# Tuning a minibinder against an XRE-family helix-turn-helix domain

The target is the helix-turn-helix domain of an XRE-family DNA-binding transcriptional regulator from Bacillota. The binder is a helical miniprotein of 94 residues.

Target sequence: MANIEKLRRKAKLSQMQLATAMGVTQGTVSQWETGEIKPRANKLIELAKILNCSIDELFATEDVKVG

Starting binder: SAKKLIEILEKFADYLAEKLDKQEDEDEESVKILEEAAKYGESVVSRVEKYEKKSKKSSKKEKKTYRTKLERLKLYIKIAKKYAKIIKKKLASQ

Here is the predicted structure of the unmutated complex.
Amino acid sequence: MANIEKLRRKAKLSQMQLATAMGVTQGTVSQWETGEIKPRANKLIELAKILNCSIDELFATEDVKVG
Amino acid sequence: SAKKLIEILEKFADYLAEKLDKQEDEDEESVKILEEAAKYGESVVSRVEKYEKKSKKSSKKEKKTYRTKLERLKLYIKIAKKYAKIIKKKLASQ
Repeated sequence: MANIEKLRRKAKLSQMQLATAMGVTQGTVSQWETGEIKPRANKLIELAKILNCSIDELFATEDVKVG
Repeated sequence: SAKKLIEILEKFADYLAEKLDKQEDEDEESVKILEEAAKYGESVVSRVEKYEKKSKKSSKKEKKTYRTKLERLKLYIKIAKKYAKIIKKKLASQ
């Protein structure tokens, strides 16, 4: 998911730092960022918490649906 | 009771997480499955919130527990809607 990289950089975390916080490998974080794999649902919730963002922000590339 | 609310929330959160985690296809059937799961989840949330308003007997600890699980369920519902929207856009662009 391309938005993960943008939000990770905004939080000033390296891929390795995010991987450590998430309990996954750096390779897994790289695959999430390229879109090669999608994070499991519980990992998306953890990503939002660690990156201090909303689920909407994780999916935001002009997703304007509200509510 | 709070115990029943927690059980309902846990059961449906498990159901939704499983649907999200097993979803690999990007076809119209997958969109339908995700949208139906989200709609059903919203009805569960609505029922739980309605019962919460009518009952004030829960302990502070029990309230924190089911509020946490209610919020987690709401997040899974949102994720399901986001994936359904992404798949719809991909299908429309083919």

The site on the target combines a hydrophobic helical surface (A41, L44, I45, A48, I55 and F59) with the polar or charged N42, K49 and D56. Loops contribute K38, P39, R40 and T61.

All structures and outcomes here are predicted by a model, and none has been checked by experiment. Each step alters the incumbent, the best design so far, and its substitutions carry forward only if the variant ranks better.

1. What do L75->S and Y76->H do together? Both positions lie in the binder's third helix and touch target I45, with Y76 also reaching A41. The variant ranks far worse, and the model cannot place it reliably on the target. Smaller, more polar side chains probably cover this hydrophobic surface poorly, though the two effects cannot be separated.

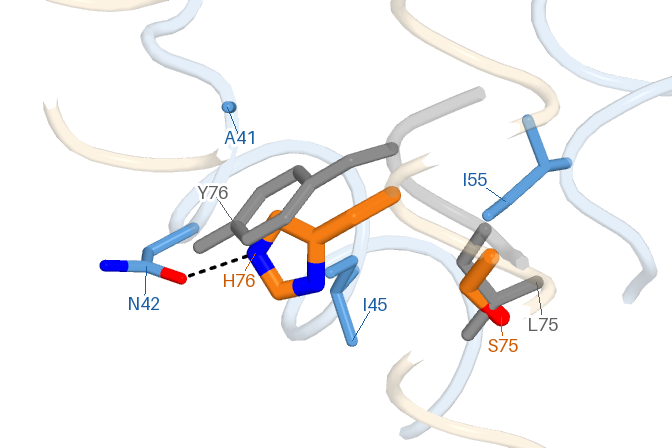
L75->S and Y76->H near target A41, N42, I45 and I55, with old side chains in gray, new ones in orange and target residues in blue. In every panel, a dashed line is a polar contact in that particular model; only those that persist from model to model count as bonds in the text.

2. How does the charge reversal R72->D fare? In the binder's third helix, R72 rests against target I45. Predicted binding is stronger, and D72 joins the incumbent. The aspartate forms a salt bridge with target K49, suggesting that negative charge suits this edge of the site. Binder Y76 and I79 also gain packing, while backbone hydrogen bonds to target K38 and the salt bridge from binder K78 to target D56 disappear.

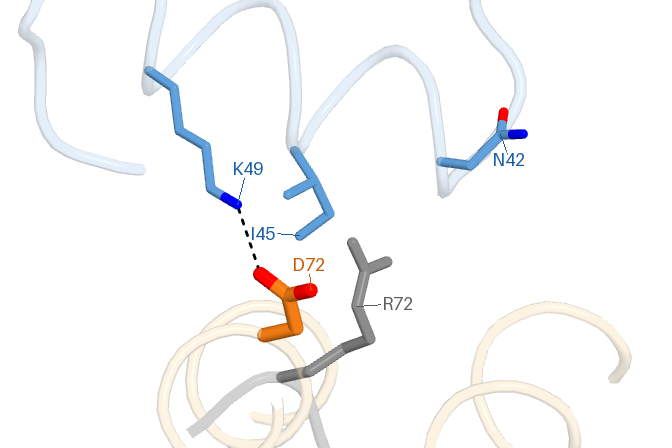
R72->D beside target N42, I45 and K49.

3. What about L20->A with D21->E in the binder's first helix? L20 touches target A41, while D21 pairs with target R40 and hydrogen-bonds to the A41 backbone. This design ranks far worse. E21 keeps the salt bridge but loses the hydrogen bond, and A20 scarcely reaches A41. Either loss could be responsible, and keeping the charge evidently does not make up for them.

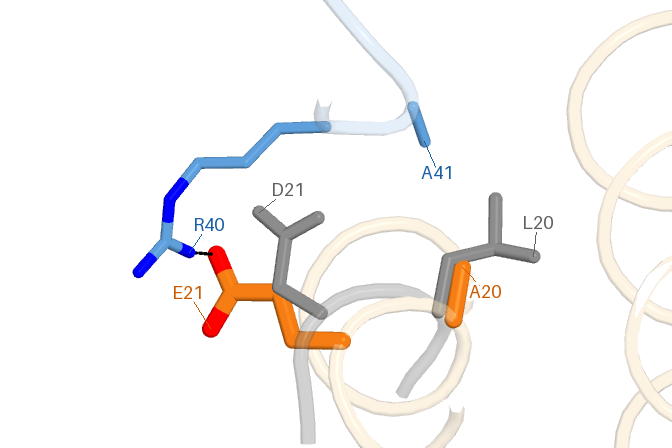
L20->A and D21->E with target R40 and A41.

4. What follows from E26->R and K82->A? Binder E26, in a loop, makes a salt bridge with target K38; K82, in the third helix, makes one with target D56 and touches F59. Predicted binding is weaker. A82 still meets F59, but both bridges are gone and R26 puts positive charge near K38, so poorer charge matching is the likely cause.

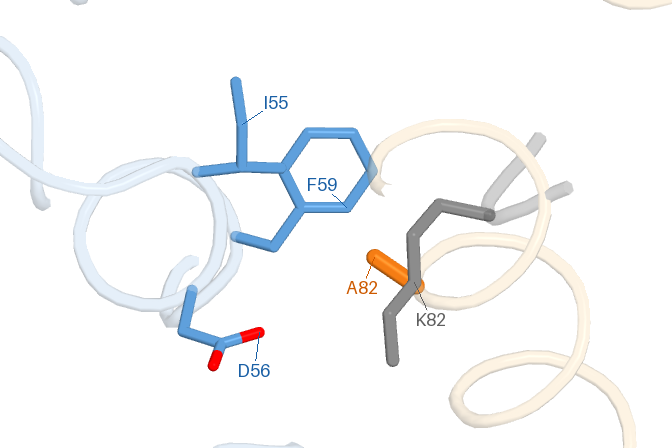
K82->A near target I55, D56 and F59.

5. Does D14->N matter? This first-helix position of the binder has no lasting contact with the target. The variant ranks worse. The asparagine makes no lasting contact either, so the interface offers no explanation.

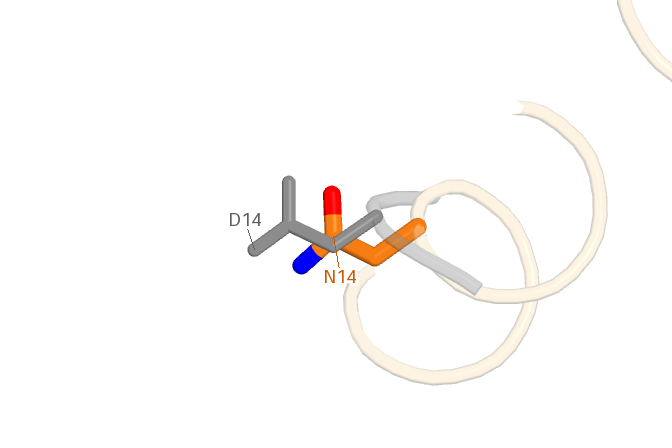
D14->N, with no target residue close enough to draw.

6. And what of D27->T? D27 sits in a binder loop without consistently touching the target. The ranking is about level, and the incumbent stays. T27 is just as uninvolved, which fits the lack of change.

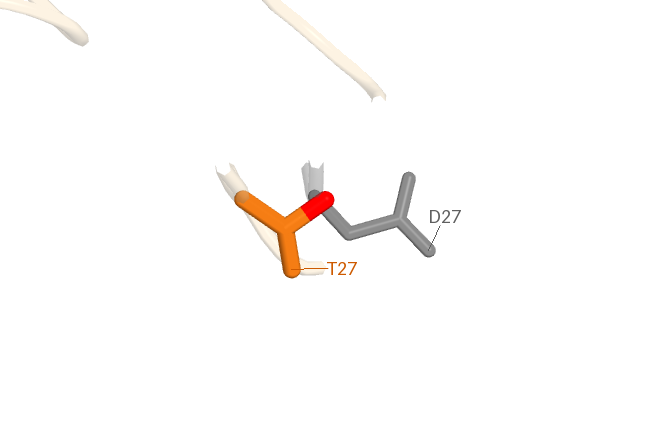
D27->T, with no target residue within drawing range.

7. How do D72->Y and Y76->V affect the binder's third helix? D72 pairs with target K49, and Y76 lies across target A41, N42 and I45. Predicted binding is much weaker. Y72 leans on I45 with no salt bridge, and V76 only grazes I45. Some hydrogen bonds and a salt bridge return elsewhere, but the lost charge pair, the lost aromatic cover or both seem to count for more.

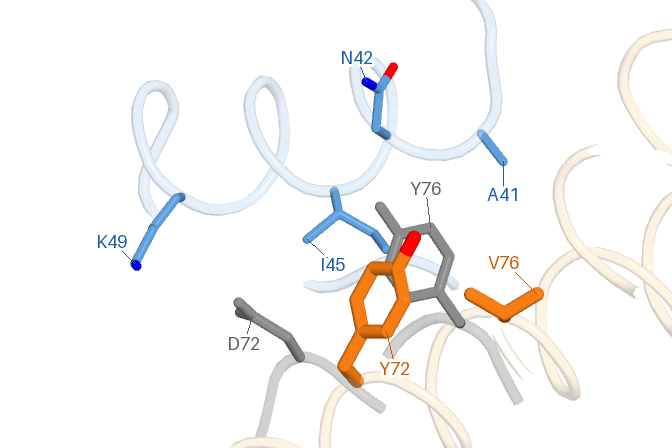
D72->Y and Y76->V facing target A41, N42, I45 and K49.

8. What happens with A17->I and D21->M? In the binder's first helix, A17 just brushes target A41, while D21 engages target R40 and the A41 backbone. The pair ranks far worse, with no dependable binding arrangement. Methionine cannot reproduce the aspartate's polar bonds, a plausible cause, although the larger residue at 17 may contribute.

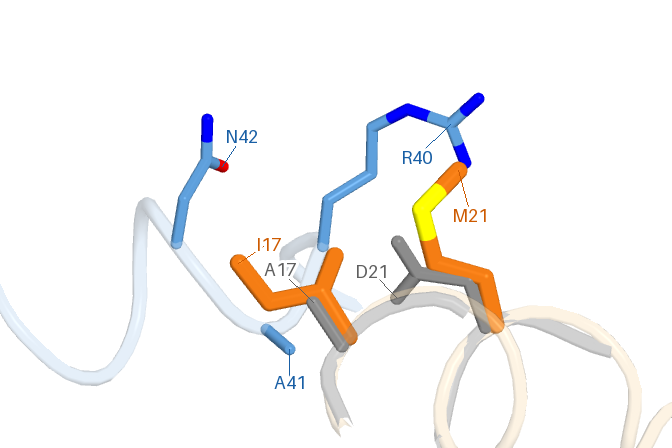
A17->I and D21->M laid onto the earlier design's pose, near target R40, A41 and N42.

9. Where do L20->Y and V44->T lead? Binder L20 contacts target A41, whereas binder V44, in the second helix, has no regular target partner. The variant ranks better, and both substitutions carry forward. Y20 spreads over target K38, R40, A41 and L44, and hydrogen-bonds to the P39 backbone. Backbone hydrogen bonds to K38 form and binder K78 pairs with target D56 again, though binder D72 loses its salt bridge. The broader contact may help, but tyrosine's share cannot be separated from threonine's.

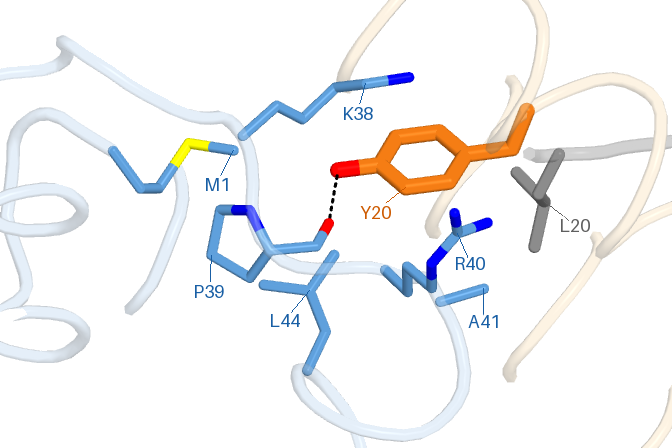
L20->Y among target K38, P39, R40, A41 and L44.

10. What does A17->W do? The binder's alanine sits at the very limit of contact with target A41. Predicted binding becomes much weaker. Tryptophan does press against A41, so the contacts alone do not explain the drop; perhaps its large, rigid ring crowds this edge of the interface.

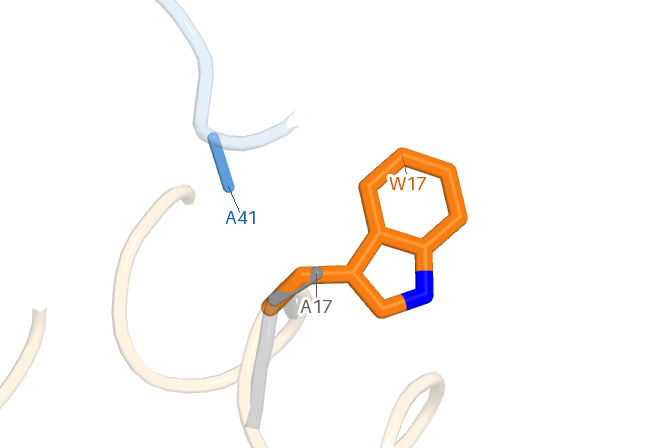
A17->W next to target A41.

11. How does the binder respond to D21->F and I79->Q? D21 makes polar bonds with target K38, R40 and A41, and I79, in the third helix, nestles among target L44, I45, I55 and F59. The design ranks far worse and yields no trustworthy complex. Either swap could be to blame, since one removes a charged partner and the other puts a polar group in a greasy patch.

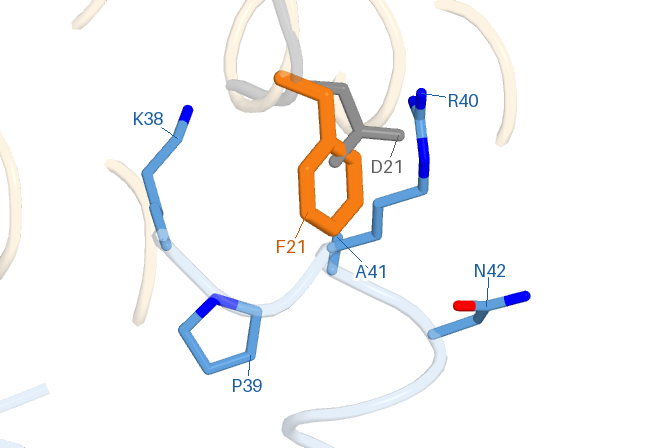
D21->F overlaid on the earlier design's pose, with target K38, P39, R40, A41 and N42.

12. What changes with Y20->I? Binder Y20 contacts the target from K38 through A41, plus L44. Predicted binding is about the same, so the incumbent keeps tyrosine. I20 touches only A41, and backbone hydrogen bonds to K38 vanish, but binder D72 regains target K49 and binder Y76 regains target N42. These shifts may offset each other, and the tyrosine's extra contacts appear dispensable.

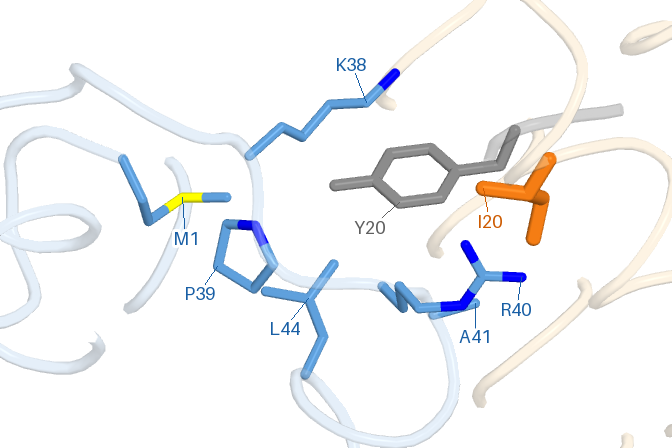
Y20->I alongside target K38, P39, R40, A41 and L44.

13. How does A17->R compare? Binder A17 still only skims target A41. The variant ranks about equal, and alanine stays. Arginine hardly meets A41 either. Its flexible chain can probably swing aside in a way that tryptophan's ring cannot.

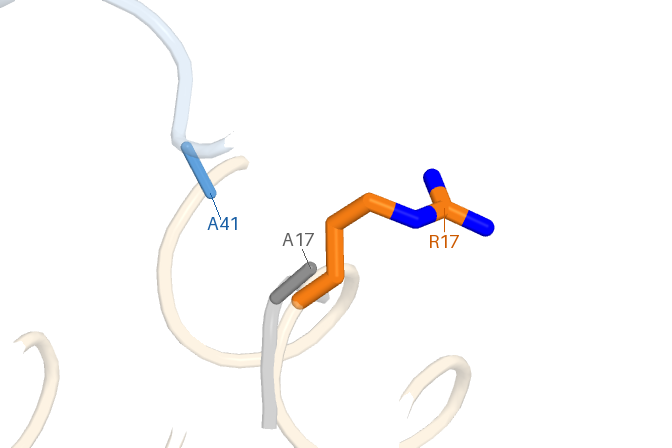
A17->R next to target A41.

14. What is the effect of I79->E? The binder's isoleucine sits against target L44, I45, I55 and F59. Predicted binding is far weaker, and the model finds no convincing placement. Burying a charge among these hydrophobic side chains is probably too costly.

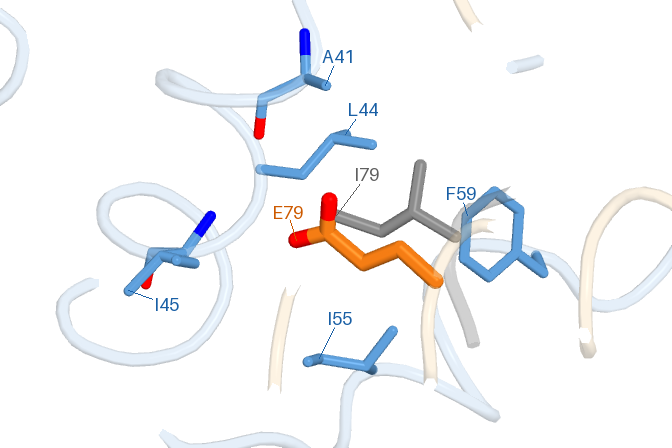
I79->E with target A41, L44, I45, I55 and F59.

15. What about I79->W together with K89->R? Binder I79 occupies that same patch, while K89, farther along the third helix, has no stable target contact. This variant ranks far worse, and its position on the target is uncertain. Tryptophan may be too big for the space, although a contribution from R89 cannot be excluded.

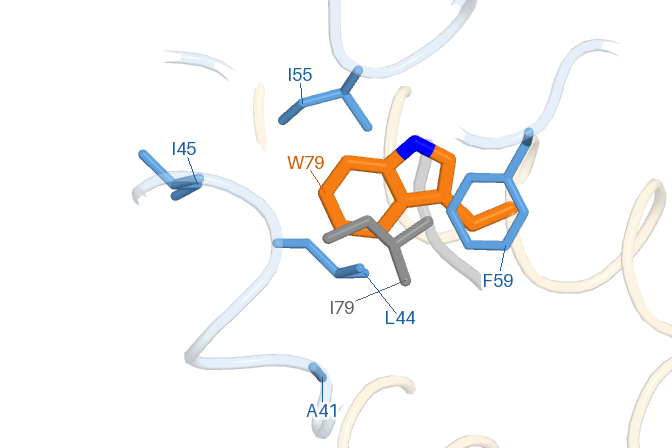
I79->W with target A41, L44, I45, I55 and F59.

16. How does L75->F play out? Binder L75 lies against target I45. The design ranks worse. Phenylalanine reaches target I55 as well as I45, so lost contact is not the explanation; the stiff, flat ring may simply fit awkwardly.

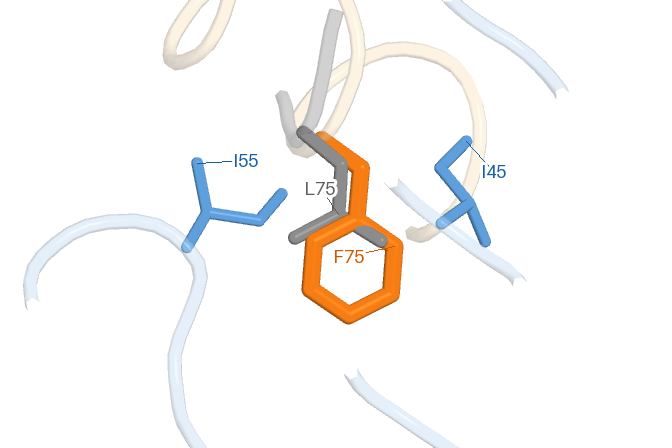
L75->F beside target I45 and I55.

17. What does D21->S do on its own? Binder D21 forms a salt bridge with target R40 and hydrogen bonds with K38 and the A41 backbone. Predicted binding is much weaker, and no reliable pose emerges. This step isolates position 21: serine is shorter and uncharged, and likely cannot hold R40 and the backbone as aspartate does.

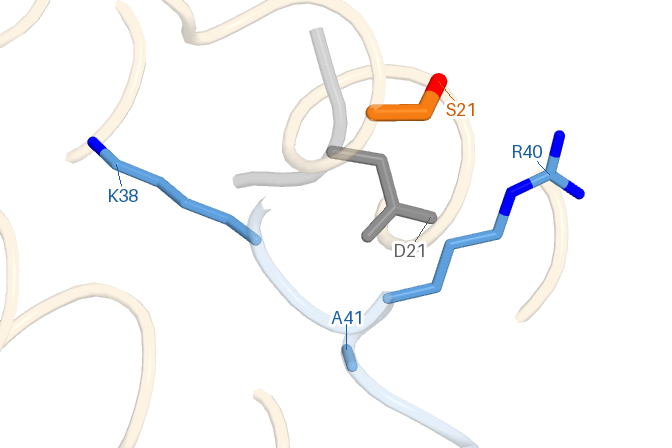
D21->S near target K38, R40 and A41.

18. What comes of L75->M? The binder's leucine again starts with target I45 as its partner. Predicted binding is stronger, and M75 enters the incumbent. Methionine spans target I45 and I55, and the salt bridge from binder D72 to target K49 returns. Phenylalanine reaches the same isoleucines, so methionine's advantage probably lies in a slender, flexible chain that adapts to them.

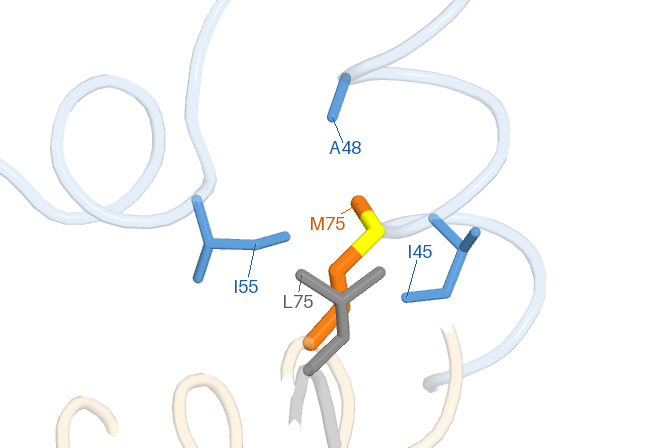
L75->M beside target I45, A48 and I55.

The best design overall carries L20->Y, V44->T, R72->D and L75->M. It ranks far better than the starting binder, and its interface is predicted with confidence.

Final binder: SAKKLIEILEKFADYLAEKYDKQEDEDEESVKILEEAAKYGESTVSRVEKYEKKSKKSSKKEKKTYRTKLEDLKMYIKIAKKYAKIIKKKLASQ

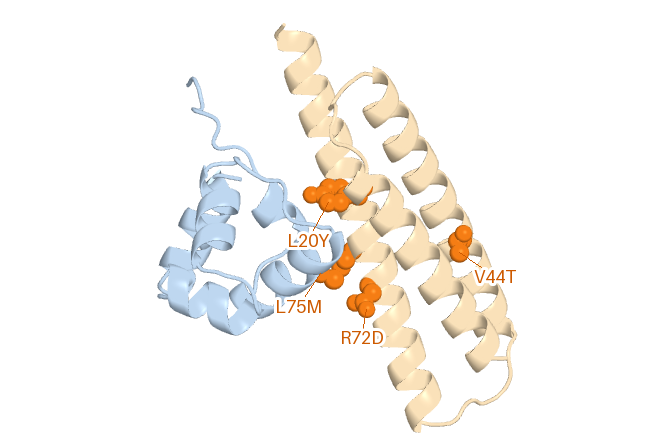
The whole final complex, with the target in pale blue, the binder in pale orange and side chains that differ from the start as orange spheres.

So what does this target want? On its hydrophobic surface, the predictions favor nonpolar side chains of well-matched shape along the binder's third helix. Isoleucine at 79 fits among target L44, I45, I55 and F59, flexible methionine at 75 spans I45 and I55, and tyrosine at 76 covers A41, N42 and I45. The case for Y76 is less direct, because it is only ever replaced alongside another residue.

Around that surface, they favor complementary charge. The clearest case is aspartate at binder position 21, which engages both target R40 and the A41 backbone. Aspartate at 72 suits target K49, and lysines at 78 and 82 pair with target D56. At binder position 20, tyrosine and isoleucine serve about equally.

The predictions argue against charge at binder position 79, serine at 21, and bulky rigid rings at 17 or 75. Paired substitutions also caution against polar or oversized residues at 79, other replacements for D21, shrinking 20, 75 or 76, and placing positive charge beside target K38. On this surface, matching shape and charge appears to count for more than simply touching more of the target.